# Fitting a minibinder to TonB

The surface at issue on the energy transducer TonB from Gluconobacter japonicus combines short stretches of helix and strand with the loops beside them. It offers methionines, leucines and aromatic rings, interspersed with positively charged lysines and arginines. Every statement about binding here traces back to a computed assessment of a modelled structure, with nothing measured.

Target sequence: MQDQMDHPLPAPEPLPDDANPSRRGWSRSSWTVYGLACVCLTQVLGGFWYFHHQNDSRANRRASINRALTPAMKYPKNLLLRQVQDRVSLTCQVDPTGHAHGCHITDGHYMEFNQTALVFVEHAIFNPALQNGHPVKDDHYTLHINFRMK

Starting binder, 80 residues: QTFAEVLKQDPEMQKFYDEAKSKLSKKNIKALEAALEKKFKKKGGKPLTQFELAAVIINTLADDDPKALAEIMNLLMPSV

Here is the predicted structure of the unmutated complex.
């Protein structure tokens, strides 16, 4: 049986598998999106972790002398000429503003060395102690000073 | 032998002395060198200790250049 029609125009060629945008684009977009998301997440987590760890290391510290702002201590001339040496130990309270109070000698054999040490610490500028990043009092700051020459 | 020649045998003392001289006028350097050579000869050509070197510096400069002496005394800071 012929069902001959003289020519219907052929239907437009059906689009081949069109690289269905969802299939092909989805596969490439999925890998690209996951790759970028992974890199961004790693950088954000790494940056957050680095920032958090850096803040933790700065958040708590003991009081310390700020050497740039503190006048240098000098060897007493009279004791230098006598060739006397000693180690002086002292204890203070350092307030949150970076100033020492209540200083006293805990070890030392020569009054002039002891006085030199007390004058130094009483004029010293401290980096105050920190607790959770906030200046706090350091009740038991200790300092050891070696008055020695070669 | 001179004080300068013996001082070369102690690099730390040489460094201190050079730094101390850098704070002085040419007049005061000449005075200090003369005083150090005199002390060195009195000691029989033996090396000076840091105490002896510092003592000569103090005695030479105390009245002549108190500001330079103060700067040099800062080089003798106690250790903390």
């Amino acid at each position: 049986m012929q069902d001959q029609m003289d020519h219907p125009l052929p239907a437009p060629e059906p689009l081949p598998d069109d690289a269905n945008p969802s299939r092909r684009g989805w596969s490439r977009s999925s890998w690209t999106v996951y790759g970028l998301a992974c890199v961004c997440l790693t950088q954000v987590l790494g940056g957050f972790w680095y920032f958090h760890h850096q803040n933790d290391s700065r958040a708590n510290r003991r009081a310390s002398i700020n050497r740039a702002l503190t006048p240098a201590m000098k060897y007493p001339k009279n004791l230098l000429l006598r060739q006397v040496q000693d180690r002086v130990s002292l204890t203070c309270q350092v307030d949150p503003t970076g100033h020492a109070h209540g200083c006293h000698i805990t070890d030392g054999h020569y009054m002039e060395f002891n006085q030199t040490a007390l004058v130094f610490v009483e004029h010293a500028i401290f980096n105050p102690a920190l607790q959770n990043g906030h200046p706090v009092k350091d009740d038991h700051y200790t300092l050891h000073i070696n008055f020695r020459m070669k | 032998q001179t004080f300068a020649e013996v001082l070369k045998q102690d690099p730390e003392m040489q460094k201190f002395y050079d730094e101390a001289k850098s704070k002085l006028s040419k007049k005061n350097i000449k005075a200090l060198e003369a005083a150090l050579e005199k002390k060195f000869k009195k000691k029989g050509g033996k090396p000076l200790t840091q105490f002896e070197l510092a003592a000569v510096i103090i005695n030479t400069l105390a009245d002549d250049d108190p500001k330079a002496l103060a700067e040099i005394m800062n080089l003798l800071m106690p250790s903390v």

A script chose the mutations, and each round applied them to the best design so far.

## Round 1: D10->E + M73->L

Binder D10 sat in a loop and M73 in helix 5, with unknown partners because the starting design could not be placed reliably. The pair was predicted to underperform the start and was dropped. Its pose was also uncertain, leaving no structural explanation.

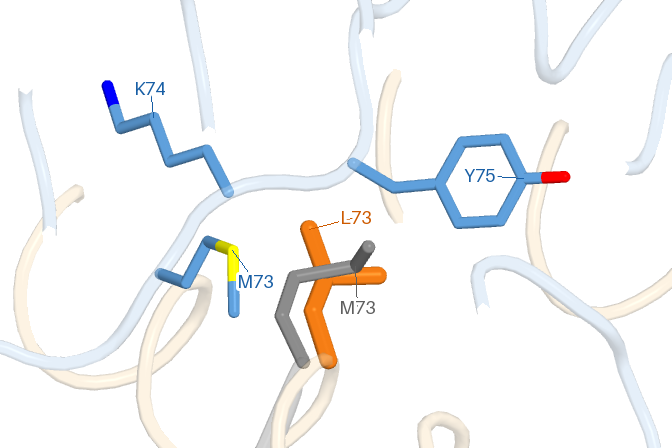
Binder M73->L near target M73, K74 and Y75, with the old binder laid onto the new pose, the old side chain gray, the new orange and target residues blue. Each close-up shows one of several predicted models, with close polar atoms joined by dashes; the text counts only contacts that most of the models share.

## Round 2: F51->E

F51, in binder helix 4, had no assignable contacts. With glutamate there, predicted binding went down, and phenylalanine stayed. No trustworthy pose emerged, but this single change suggested that the position preferred a hydrophobic ring to a negative charge.

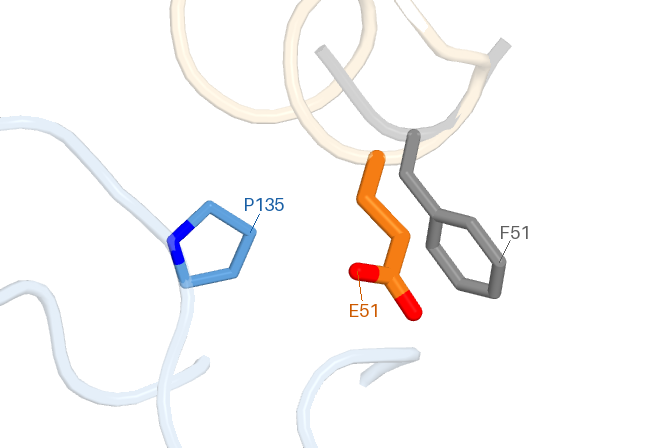
F51->E near target P135, with the old binder laid onto the new pose.

## Round 3: F51->R + A54->N

These binder residues lay about a turn apart on helix 4, their partners unknown. According to the prediction, the variant bound worse than the start, so it was discarded. It had no settled placement either; lost hydrophobic surface was a possible cause, at either position.

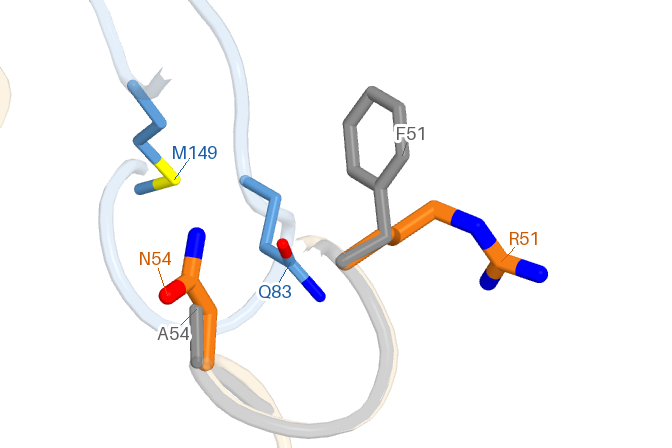
F51->R + A54->N near target Q83 and M149, with the old binder superposed on the new pose.

## Round 4: L76->P

L76 lay in the binder's C-terminal loop, with no dependable contacts to read. Proline was predicted to fall short of the best design so far and was not kept. It shortens the side chain and restricts the backbone, but the uncertain pose could not show whether either mattered.

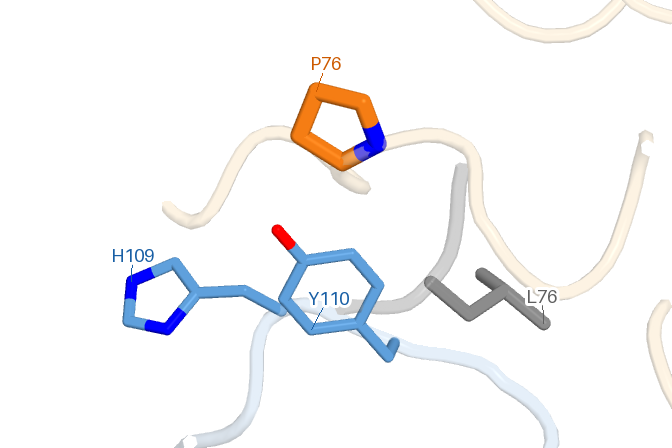
L76->P near target H109 and Y110, with the old binder laid onto the new pose.

## Round 5: F51->S + V80->N

Polar residues replaced binder F51 in helix 4 and the terminal V80, neither with known partners. Predicted binding dropped, and the starting design remained in place. The variant's position on TonB was unresolved, though the result again fitted a preference for phenylalanine at 51.

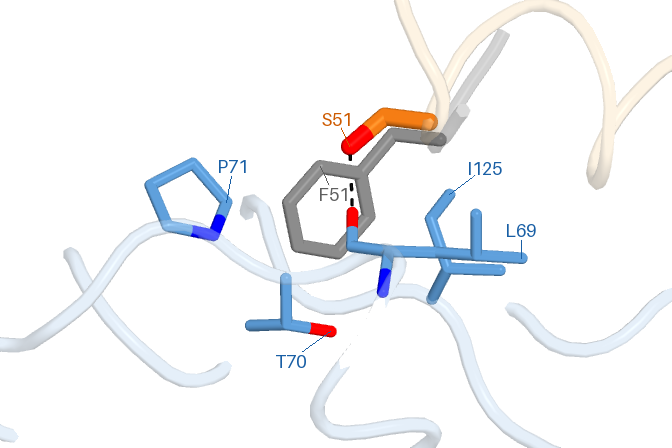
F51->S near target L69, T70, P71 and I125, with the old binder superposed on the new pose.

## Round 6: Q50->M + V80->I

Binder Q50 in helix 4 and V80 at the tail's tip had no established contacts. According to the prediction, this variant bound far better than the start, and both mutations were carried forward.

The binder now had a well-defined pose. Its M50 rested against target M149, while I80 nestled among target M73, F120 and L143. Methionine removes a polar amide and isoleucine adds a carbon, so each plausibly improved a hydrophobic fit, although their shares could not be separated.

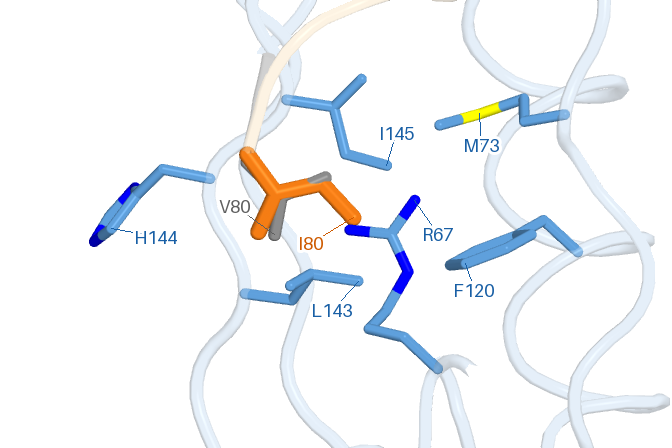
V80->I with target R67, M73, F120, L143, H144 and I145.

## Round 7: L69->D + L76->H

Binder L69 in helix 5 grazed target K77, and binder L76 leaned on target M149. The pair was predicted to underperform the best design so far by a wide margin, so both leucines stayed. The defined pose vanished. An aspartate near a lysine might look attractive, but losing nonpolar packing at one or both sites probably cost more.

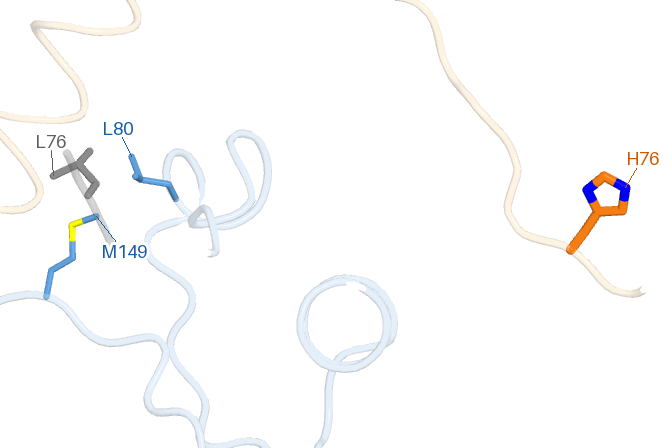
L76->H near target L80 and M149, with the variant laid onto the earlier pose.

## Round 8: I58->K + L69->I

Binder I58 in helix 4 lay against target K77 and L81, while binder L69 just reached K77. With these mutations, predicted binding fell steeply, and both were rejected. The variant could not be placed reliably. Lysine was the likelier culprit, bringing positive charge against a leucine and another lysine, but it was not tested alone.

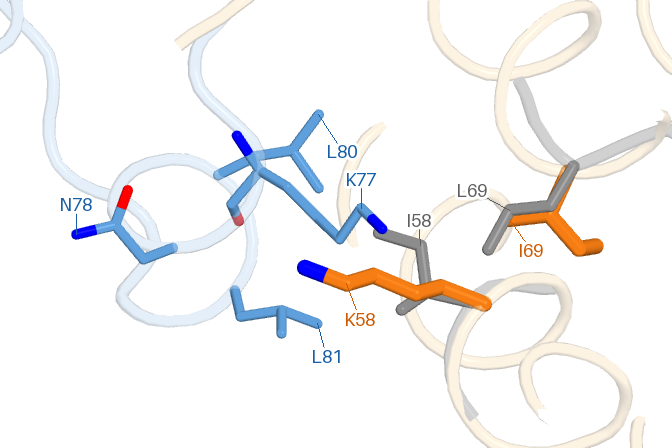
I58->K + L69->I near target K77, N78, L80 and L81, with the variant superposed on the earlier pose.

## Round 9: D10->N + E12->D

Binder D10 had no consistent partner, whereas E12 in helix 2 formed a salt bridge with target K150. According to the prediction, the variant bound about as well as the best design so far, which was retained. N10 remained unengaged, and the shorter D12 only brushed K150. That salt bridge apparently contributed little.

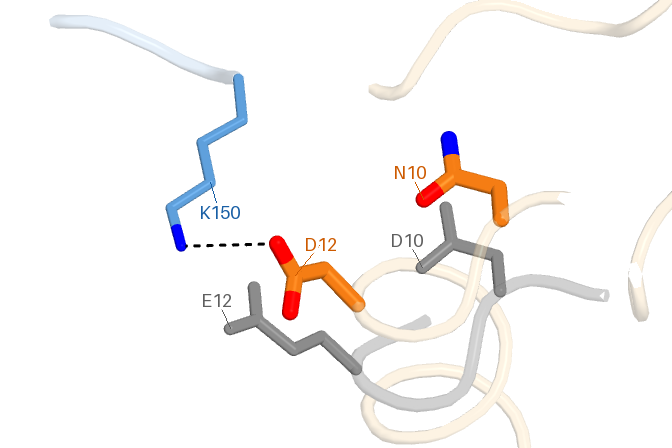
D10->N + E12->D with target K150.

## Round 10: A55->F

Binder A55 in helix 4 made glancing contact with target L80 and L81. Phenylalanine was predicted to underperform badly, and alanine stayed. No reliable pose survived. Although leucines are good chemical partners for a ring, there was probably no room for one here.

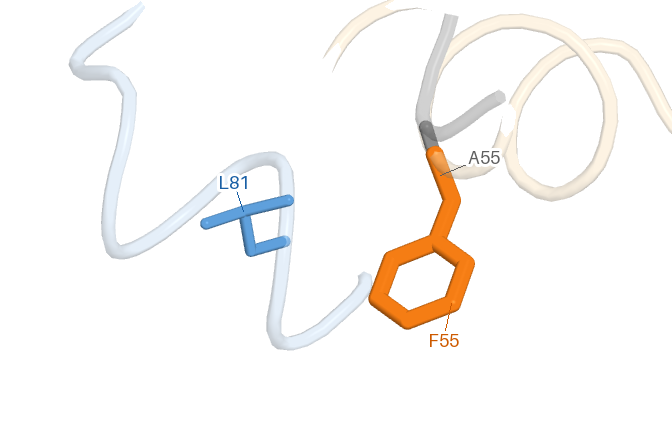
A55->F with target L81.

## Round 11: F51->L + N59->E

In helix 4, binder F51 contacted target L80, Q83, Q85 and M149, and binder N59 skimmed target L81. With both replaced, predicted binding went down, and neither change was kept.

Binder L51 met target Y75, L80, Q85 and M149, and both L51 and E52 made backbone hydrogen bonds to target Q83. Binder E59 settled against target L81, and binder I58 gained target L80. These respectable contacts did not explain the decline, though leucine may have filled the site less well than the ring.

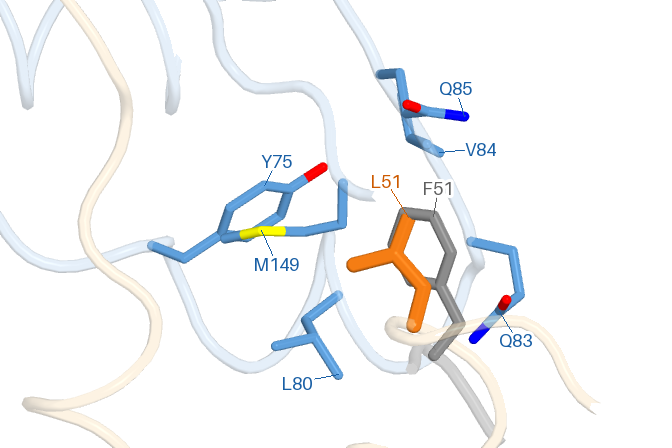
F51->L with target Y75, L80, Q83, V84, Q85 and M149.

## Round 12: M73->L + L76->F

Binder M73 lay along target K77, and binder L76 against target M149. According to the prediction, the variant bound worse than the best design so far, and it was set aside. F76 reached target L80 as well as M149, but L73 had no lasting contact. Losing methionine's flexible reach may have outweighed the extra packing, or the ring may itself have fitted poorly.

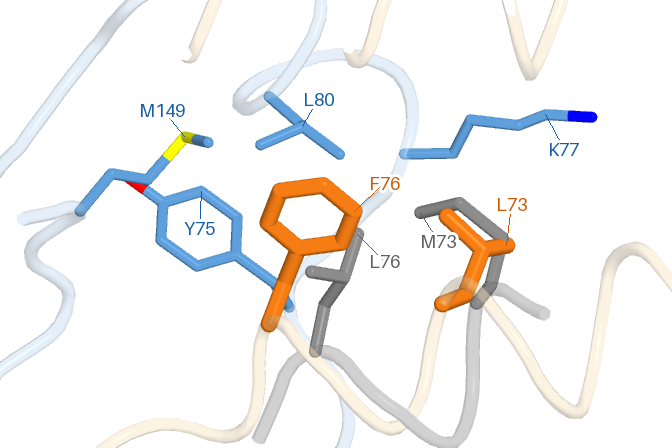
M73->L + L76->F with target Y75, K77, L80 and M149.

## Round 13: A70->D + M77->P

Binder A70 in helix 5 had no regular partner, and M77 in the tail rested on target A72. The pair was predicted to outperform the best design so far, and both were adopted.

D70 formed a salt bridge with target K77, while P77 only lightly touched target M73. Binder I58 also gained packing against target L80, and binder L69 against target K77. The acid suited this basic surface, and proline may have steadied the tail, but neither could be credited alone.

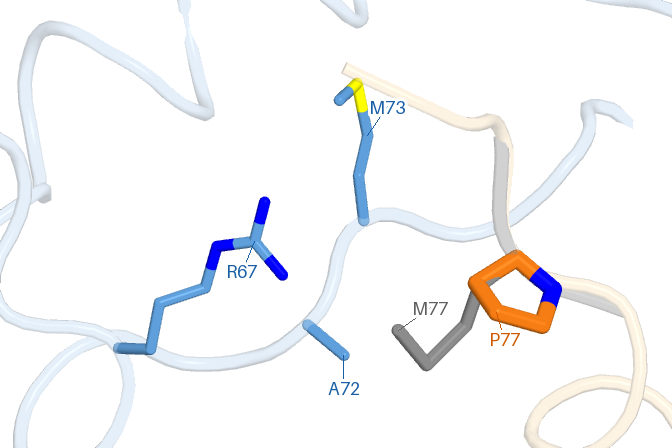
M77->P with target R67, A72 and M73.

## Round 14: N59->L

Binder N59 sat at the fringe of target L81. With leucine there, predicted binding went up, and the mutation was carried forward.

L59 still only grazed L81, so direct contact hardly explained the gain. Elsewhere, binder D70 switched its salt bridge from target K77 to K74, and both D70 and binder M73 packed against that lysine. Binder P78 lost contact with K74, and a bridge that binder D10 had by then formed with target K150 disappeared. Leucine, a better helix former than asparagine, may have stabilized helix 4 and adjusted the binder's seating.

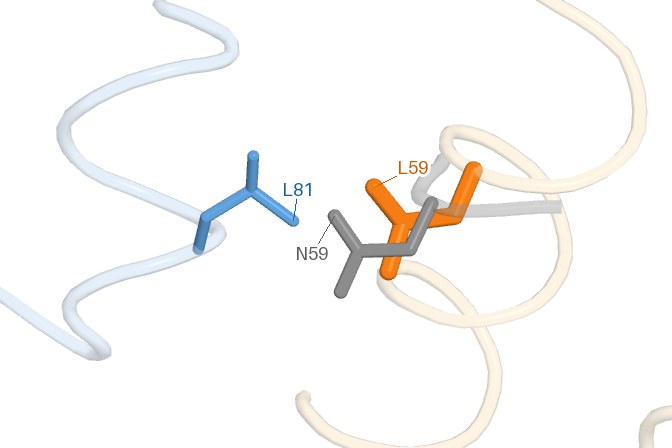
N59->L with target L81.

## Round 15: D70->E

Binder D70 lay against target K74 and paired with its charge. According to the prediction, the glutamate variant bound far worse, so aspartate stayed. The pose became uncertain. Since charge was conserved, the extra methylene presumably misplaced the carboxylate, although no contacts were available to confirm it.

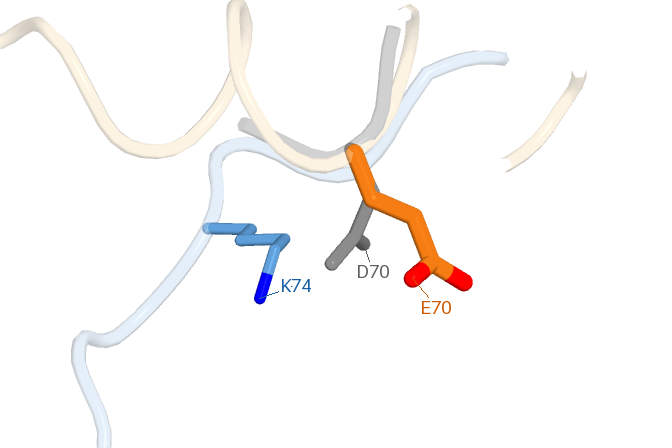
D70->E near target K74, with the variant laid onto the earlier pose.

## Round 16: P78->A + I80->V

Binder P78 contacted target M73, I145 and F147. Binder I80 sat against target M73, F120 and I145, with a backbone hydrogen bond to target R67. The pair was predicted to fall far below the best design so far and was rejected.

A78 merely skimmed target M73, N146 and F147, and V80 had no stable contact. Binder F51, M73 and P77 lost packing against target Y75, K74 and R148, respectively. Binder N74 gained contact with target K74, and binder S79 a main-chain hydrogen bond with target N146, but these apparently could not replace the tail's hydrophobic hold.

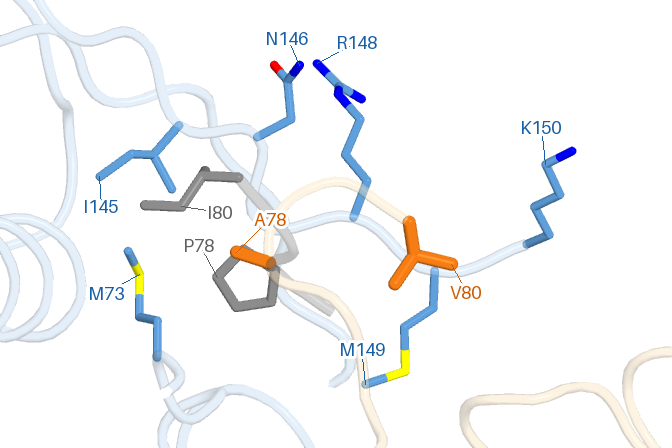
P78->A + I80->V near target M73, I145, N146, R148, M149 and K150, with the old binder laid onto the new pose.

## The resulting design and what TonB favors

The best design overall came from round 14 and carried Q50->M + N59->L + A70->D + M77->P + V80->I. It was predicted to bind far better than the start, with a confidently modelled interface.

Final sequence: QTFAEVLKQDPEMQKFYDEAKSKLSKKNIKALEAALEKKFKKKGGKPLTMFELAAVIILTLADDDPKALDEIMNLLPPSI

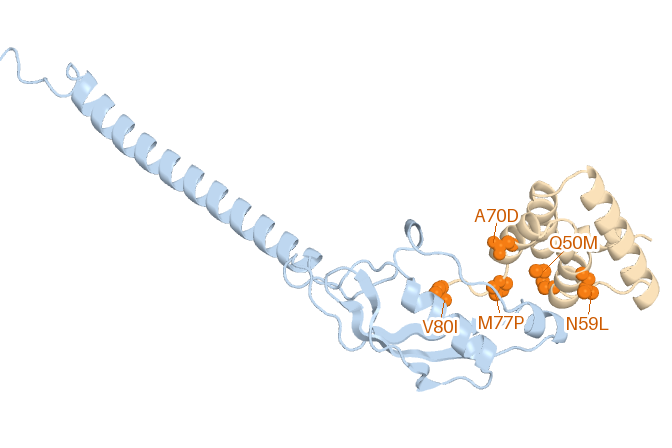
The final complex, with the target pale blue, the binder pale orange and side chains differing from the start as orange spheres.

The predictions favored a hydrophobic face on binder helix 4: M50 against target M149, aromatic F51 among target Y75, L80, Q83, Q85 and M149, and A54 and I58 over target L80, with I58 also reaching K77 and L81. Single mutations supported a small residue at binder position 55 and leucine over asparagine at 59.

On helix 5, they favored the short acid D70 paired with target K74, while binder L69 and M73 offered nonpolar contact to target K77. In the tail, binder L76 and P77 covered target M149, and P78 and I80 occupied the patch formed by target M73, F120, I145 and F147. Most of these preferences rested on paired mutations. The bridge from binder E12 to target K150 seemed dispensable.

The predictions argued against charged or polar replacements at binder positions 51, 58 and 76, a bulky ring at 55, a longer acid at 70, and trimming 78 and 80 together.